Interviewer: The target is a putative pterin-4-alpha-carbinolamine dehydratase from Gammaproteobacteria: MMKLSEMTCEACQADAPQLTDEQLAEGLAQLSDWRCETIDDVQQLHRSFSFDDFAYAFIFVAQVAEIAMEHDHHPRILLEYGKVEVHWWTHKIKGLHQNDLVMAAKTDQLLDANE

The starting nanobody, numbered sequentially, is: QVQLVESGGGLVQAGGSLRLSCAASGRNLFLPLMGWFRQAQGKEREFVATIYWGGLPPYYTNSVKGRFTISRDDATNTVYLQMNSLKPEDTAIYYCAASQSFILYRFVRGLSNQYWGQGTQVTVSS

The two are predicted to dock like this:
């Protein structure tokens, strides 16, 4: 199986189908601490990240924003003292697309220091 | 756009110490990451150490932990590498690097669009 973190985001049309339950389960098998949640009738991928203080949390937010701009695919980010929550979904289809799994994997990769 | 000027290299006996410095200059300069790489003869350039602006703890390659200390002065965009307990295998050209990216793994792997200094030779004799 190709690693999600090595994939690229693709253009997504408004009529693109959402991930099937099977596709989502396969993607989540590669995403250790991500959960699929439905918020305001929209499925989204969610993970919470803990840090020692606000400065470390802010650096992580900046990293997530950077990959979001590179891939033209943007998440919801909540920044608190020592905590960041990240939500991925595809606004155009109001649900989950392969791009969301890819971006969740790339978000996890931001924590690697020595690869 | 950004220029990195290194100093402090030279010849030293095993067990000795050297201190490298690198000053960054340029317009509208914010460099989240600054650090050091090295390239021994016949080998690929490898990561040594990096530090974020703002006083966060630094990151080191395993072979230098406990011997090298990176620090930085954010007001002058100057990064330092204090190299203690030097070994012949530390012999290399040491390059200063700086990046406008926040992404650590890309900096460490040399994959970001980072700025490089000219390099300064460090030679450790046995």
């Amino acid at each position: 199986m190709m690693k999600l973190s090595e994939m690229t985001c693709e253009a997504c049309q408004a009529d693109a189908p959402q991930l099937t339950d099977e596709q989502l389960a396969e993607g989540l098998a590669q995403l250790s601490d991500w959960r699929c949640e439905t918020i305001d009738d929209v499925q989204q991928l969610h993970r919470s990240f803990s840090f020692d203080d606000f400065a470390y949390a802010f650096i992580f937010v900046a990293q997530v924003a950077e990959i979001a701009m590179e891939h033209d695919h943007h998440p919801r980010i909540l920044l608190e003292y020592g905590k960041v929550e990240v939500h991925w979904w595809t606004h155009k289809i109001k649900g989950l697309h392969q791009n969301d799994l890819v971006m969740a994997a790339k978000t996890d990769q931001l924590l690697d220091a020595n690869e | 756009q950004v220029q990195l000027v290194e100093s402090g290299g030279g010849l030293v006996q095993a067990g000795g110490s050297l201190r490298l410095s690198c000053a960054a200059s340029g317009r509208n300069l914010f460099l989240p990451l600054m650090g050091w790489f090295r390239q021994a003869q016949g080998k690929e350039r490898e990561f040594v150490a990096t530090i974020y602006w703002g006083g966060l703890p630094p990151y080191y390659t395993n072979s230098v932990k406990g011997r090298f200390t990176i620090s930085r002065d954010d007001a002058t965009n100057t990064v330092y590498l204090q190299m203690n307990s030097l070994k012949p295998e530390d012999t290399a050209i040491y390059y200063c690097a700086a990046s406008q990216s926040f992404i650590l793994y890309r900096f460490v792997r040399g994959l970001s669009n980072q700025y490089w200094g000219q390099g300064t030779q460090v030679t450790v004799s046995s």

Designer: Every structure and binding effect discussed here is a computational prediction, not a measurement.

Interviewer: Does L104F/R106K in the binder favour binding or disfavour it?

Designer: It strongly disfavours it, as modelled. In CDR3, L104 rests against the target's A113, and R106 forms a salt bridge with its E70. The mutant has no reliable pose, so the cause is unclear. The starting design remains our template.

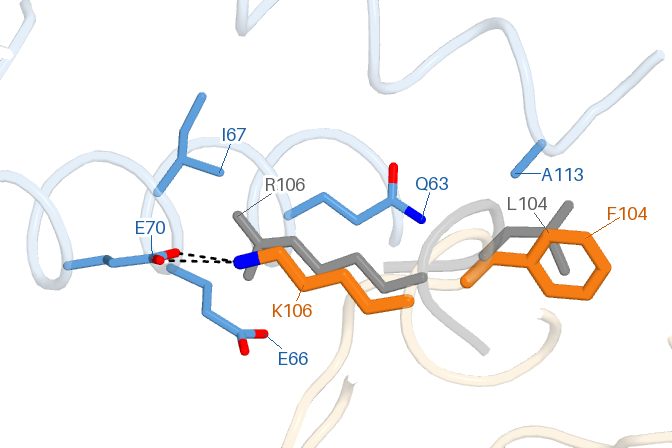
L104F/R106K near target Q63, E66, E70 and A113, with old side chains gray, new ones orange and target residues blue. These views use one predicted model apiece and draw its polar contacts as dashes; the description keeps to bonds found in a majority of the models.

Interviewer: Is Y59V/Y105W worth making?

Designer: Probably not; binding is predicted to fall sharply. Y59 in CDR2 only grazes the target, whereas Y105 in CDR3 hydrogen-bonds to target Q109 and packs against Q109 and L110. Tryptophan is bulkier and lacks the hydroxyl, which may matter, but the mutant's placement is too uncertain to tell.

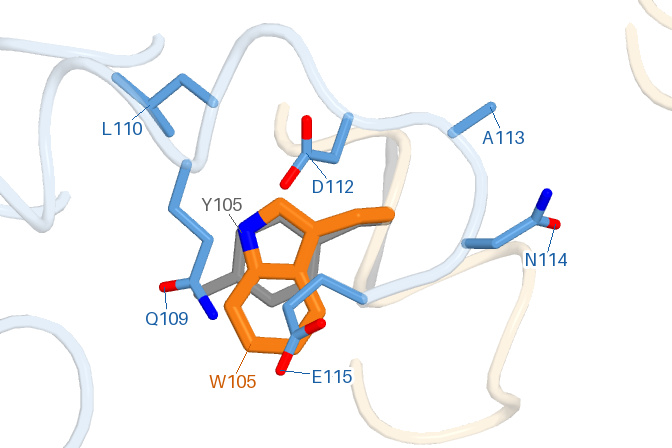
Y105W beside target Q109, L110 and A113.

Interviewer: Is binding worse or better with L56R/F102R?

Designer: Much worse, by prediction. L56 in CDR2 covers target Y56 and I59, while F102 in CDR3 covers I59, A62 and Q63. No dependable complex emerges. Two positive charges probably suit this largely nonpolar patch poorly.

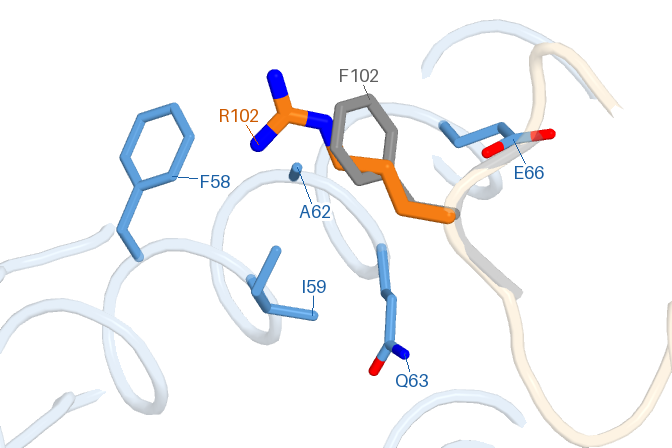
F102R laid onto the template's pose, near target I59, A62 and Q63.

Interviewer: How would you characterise the impact of I103L/R106K on the bound state?

Designer: The modelled complex is destabilised. Lysine keeps the salt bridge to target E70. Leucine still touches target Q63 and E66, but trades L110 for I67, and the binder's Y105 loses its hold on Q109. Isoleucine's shape may help seat the loop, though either replacement could be responsible.

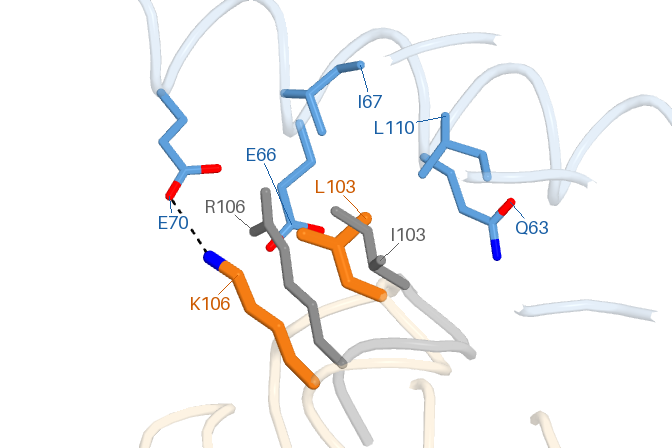
I103L/R106K facing target E66, I67, E70 and L110.

Interviewer: True or false: L56V/Y105F/V108M makes the nanobody a weaker binder.

Designer: True, it is expected to be weaker. V56 touches target A55 and Y56 but gives up I59, and M108 in CDR3 reaches target E115. F105 keeps tyrosine's packing without the hydrogen bond to target Q109, a plausible cost that isn't isolated here.

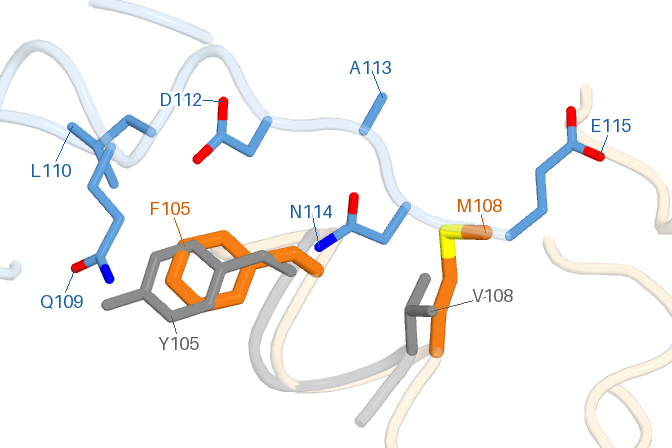
Y105F/V108M near target Q109, L110 and E115.

Interviewer: How would Y59T/Y105I change engagement with the target?

Designer: It weakens predicted engagement. T59 loses tyrosine's faint contacts. I105 lies against target A113, leaving Q109 and L110, which suggests that a short aliphatic group cannot stand in for the ring and hydroxyl.

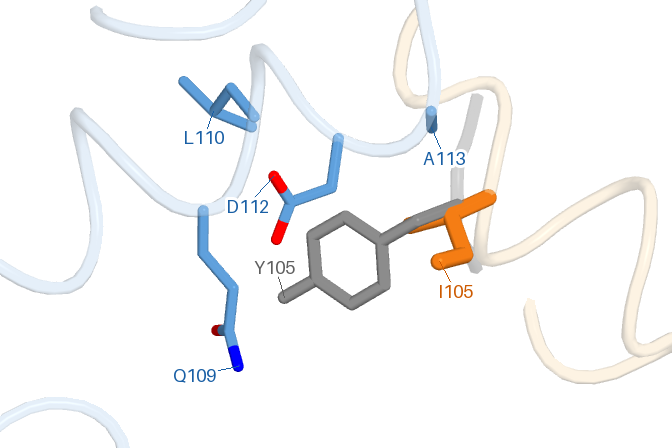
Y105I beside target Q109, L110 and A113.

Interviewer: Does P57A/F102W/N113V favour binding or disfavour it?

Designer: The prediction favours it, and this becomes the template. A57 touches target Y56 as proline did, and the binder's position 113 makes no lasting contact either way. W102 keeps the backbone hydrogen bonds to target Q63 and E66, while its larger ring packs against F58, A62 and Q63, leaving I59. That fit may help, but the gain belongs to the three together.

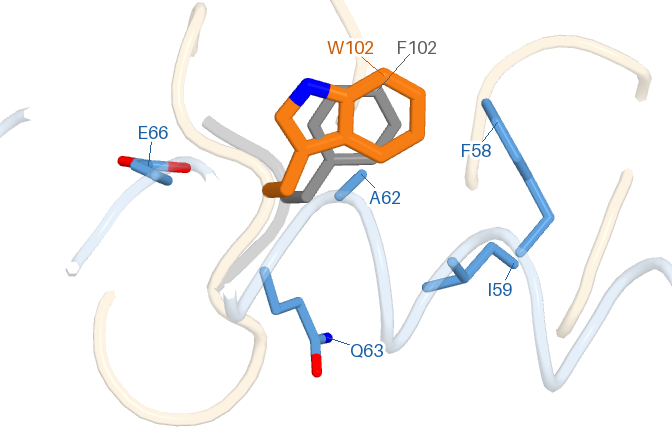
F102W against target F58, I59, A62 and Q63.

Interviewer: What about A57K/Y105L? Worth it?

Designer: Probably not; expect binding to fall. K57 still touches target Y56, but L105, like isoleucine earlier, abandons target Q109 and L110 for A113. The binder's Y59 also slips off A113. An extra salt bridge from R106 to target E66 apparently cannot compensate.

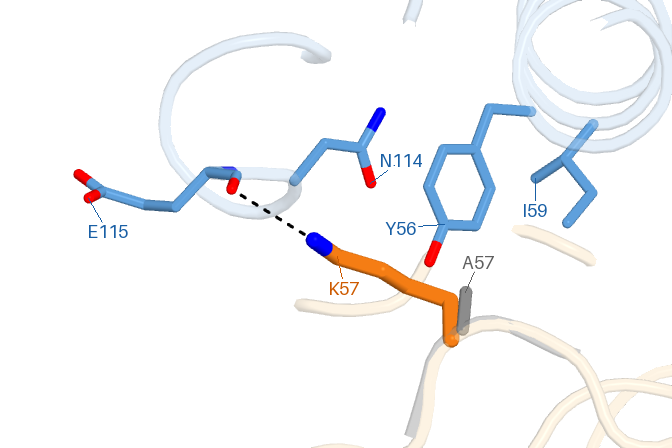
A57K near target Y56, I59 and E115.

Interviewer: Is binding worse or better with L56W/V108K?

Designer: Better, in the model, so both are carried forward. In the template, L56 touches target A55 and I59; W56 contacts only A55. V108 merely brushed target N114, whereas lysine packs against A113 and hydrogen-bonds to its backbone. A long, positive side chain plausibly suits this helix end, with its exposed carbonyls, although tryptophan may contribute too.

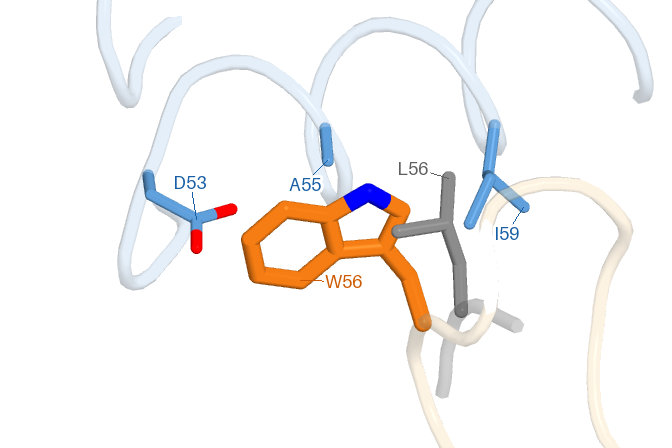
L56W near target D53, A55 and I59.

Interviewer: How does N28D/P58T affect the bound state?

Designer: It is predicted to stabilise it, giving a new template. Position 28 in CDR1 has no sustained target contact, and T58, like proline, only skims target Y56. Elsewhere, W56 gains target F58 as W102 loses it, and Y105 adds target A113. Removing proline might let CDR2 settle differently, but the direct contacts don't explain the gain.

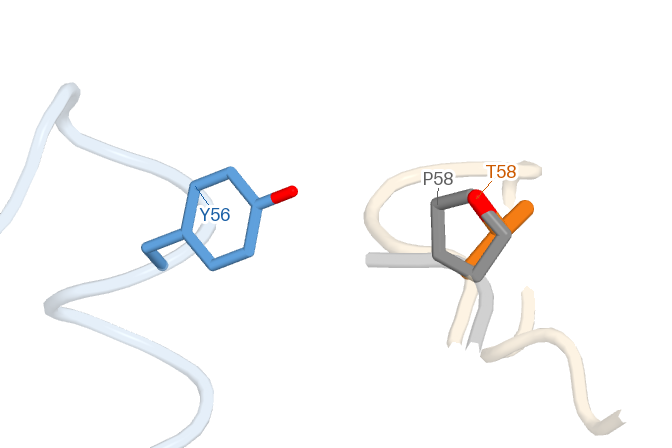
P58T beside target Y56.

Interviewer: True or false: A57L/Y59R weakens binding.

Designer: False; predicted binding barely shifts, and the template stays. L57 touches target Y56 as alanine does. R59 turns glancing contacts into hydrogen bonds with target Y56 and the N114 backbone, and W102 regains target F58. Perhaps the new bonds only repay the cost of displacing water.

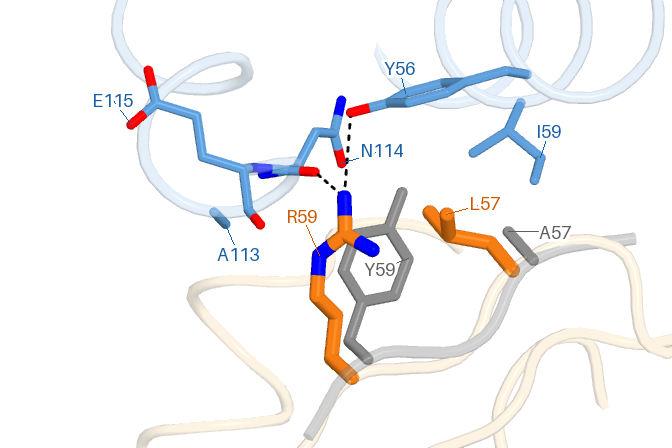
Y59R/A57L near target Y56, N114 and E115.

Interviewer: How would W102S/Y105T change engagement?

Designer: It greatly weakens modelled engagement. S102 keeps the backbone bonds and adds a hydrogen bond to target E66, but loses the packing on A62 and Q63. T105 bonds to target Q109's backbone and touches D112, giving up tyrosine's nonpolar contacts. The binder's W56, I103 and K108 also lose contacts. Small polar groups seem poor substitutes for these two rings.

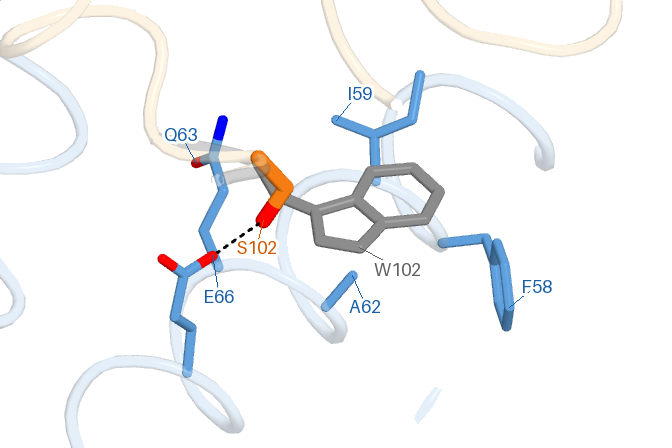
W102S facing target A62, Q63 and E66.

Interviewer: Does Y52W/W102N/I103N favour binding or disfavour it?

Designer: It heavily disfavours predicted binding. Y52 in CDR2 packs against target I59 and hydrogen-bonds to Q63, while W102 and I103 cover target A62, Q63, E66 and L110. The mutant cannot be placed with confidence. Losing two hydrophobic side chains is a likely cause, though tyrosine's hydroxyl goes too.

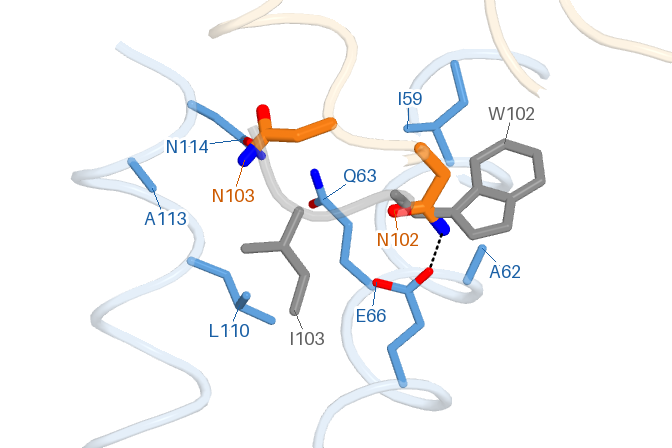
W102N/I103N near target A62, Q63, E66 and L110.

Interviewer: Would W56L/A57P/W102F be worth it?

Designer: Probably not; a large loss of binding is predicted. All three restore starting residues. W56 spans target A55, F58 and I59, but leucine now makes no stable contact. P57 still touches target Y56, and F102 recovers its original contacts, while I103 loses target Q63. Leucine did reach the target earlier, so its fit may depend on the surrounding loop.

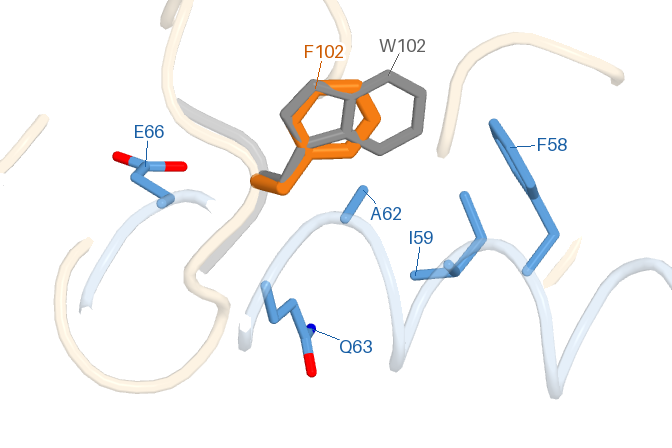
W102F against target I59, A62 and Q63.

Interviewer: Is binding worse or better with I103N/R106N/K108W?

Designer: Far worse, as computed, with no trustworthy pose. In the template, I103 packs between the target's helices, R106 pairs with target E70, and K108 bonds to target A113's backbone and forms a salt bridge with E115. Removing a hydrophobic contact and two positive charges facing acidic residues could explain it.

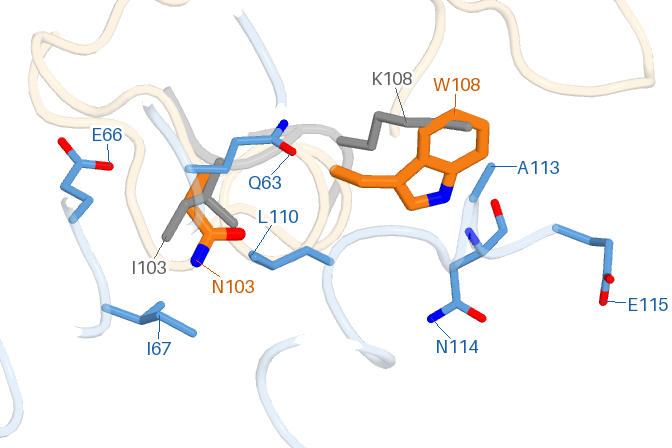
I103N/K108W near target E66, L110, A113 and E115.

Interviewer: Which design comes out best?

Designer: The template carrying N28D/L56W/P57A/P58T/F102W/V108K/N113V, predicted to bind far better than the start, with a confidently modelled interface: QVQLVESGGGLVQAGGSLRLSCAASGRDLFLPLMGWFRQAQGKEREFVATIYWGGWATYYTNSVKGRFTISRDDATNTVYLQMNSLKPEDTAIYYCAASQSWILYRFKRGLSVQYWGQGTQVTVSS

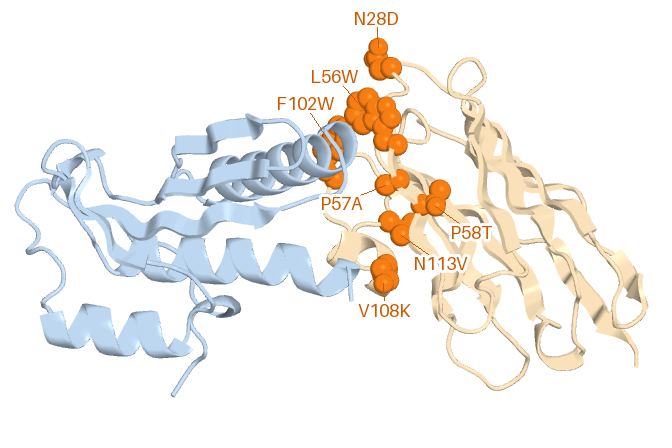
The final complex, with the target pale blue, the binder pale orange and changed side chains as orange spheres.

Interviewer: What does this target want from a binder?

Designer: The predictions favour large nonpolar side chains across its helices: W56 over target A55, F58 and I59, W102 over A62 and Q63, I103 reaching L110, and L104 on A113. They favour tyrosines at binder positions 52 and 105, which combine packing with hydrogen bonds to target Q63 and Q109. Target E66 takes hydrogen bonds from S101 and the backbone of W102, while E70 and E115 suit positive partners at binder positions 106 and 108.

Binder positions 57 and 59 look more tolerant. The predictions argue against small polar or charged residues at 102, asparagine at 103, and replacing Y105, since every mutant that does so fares worse. All these replacements come in combination, so each single-residue preference remains an inference.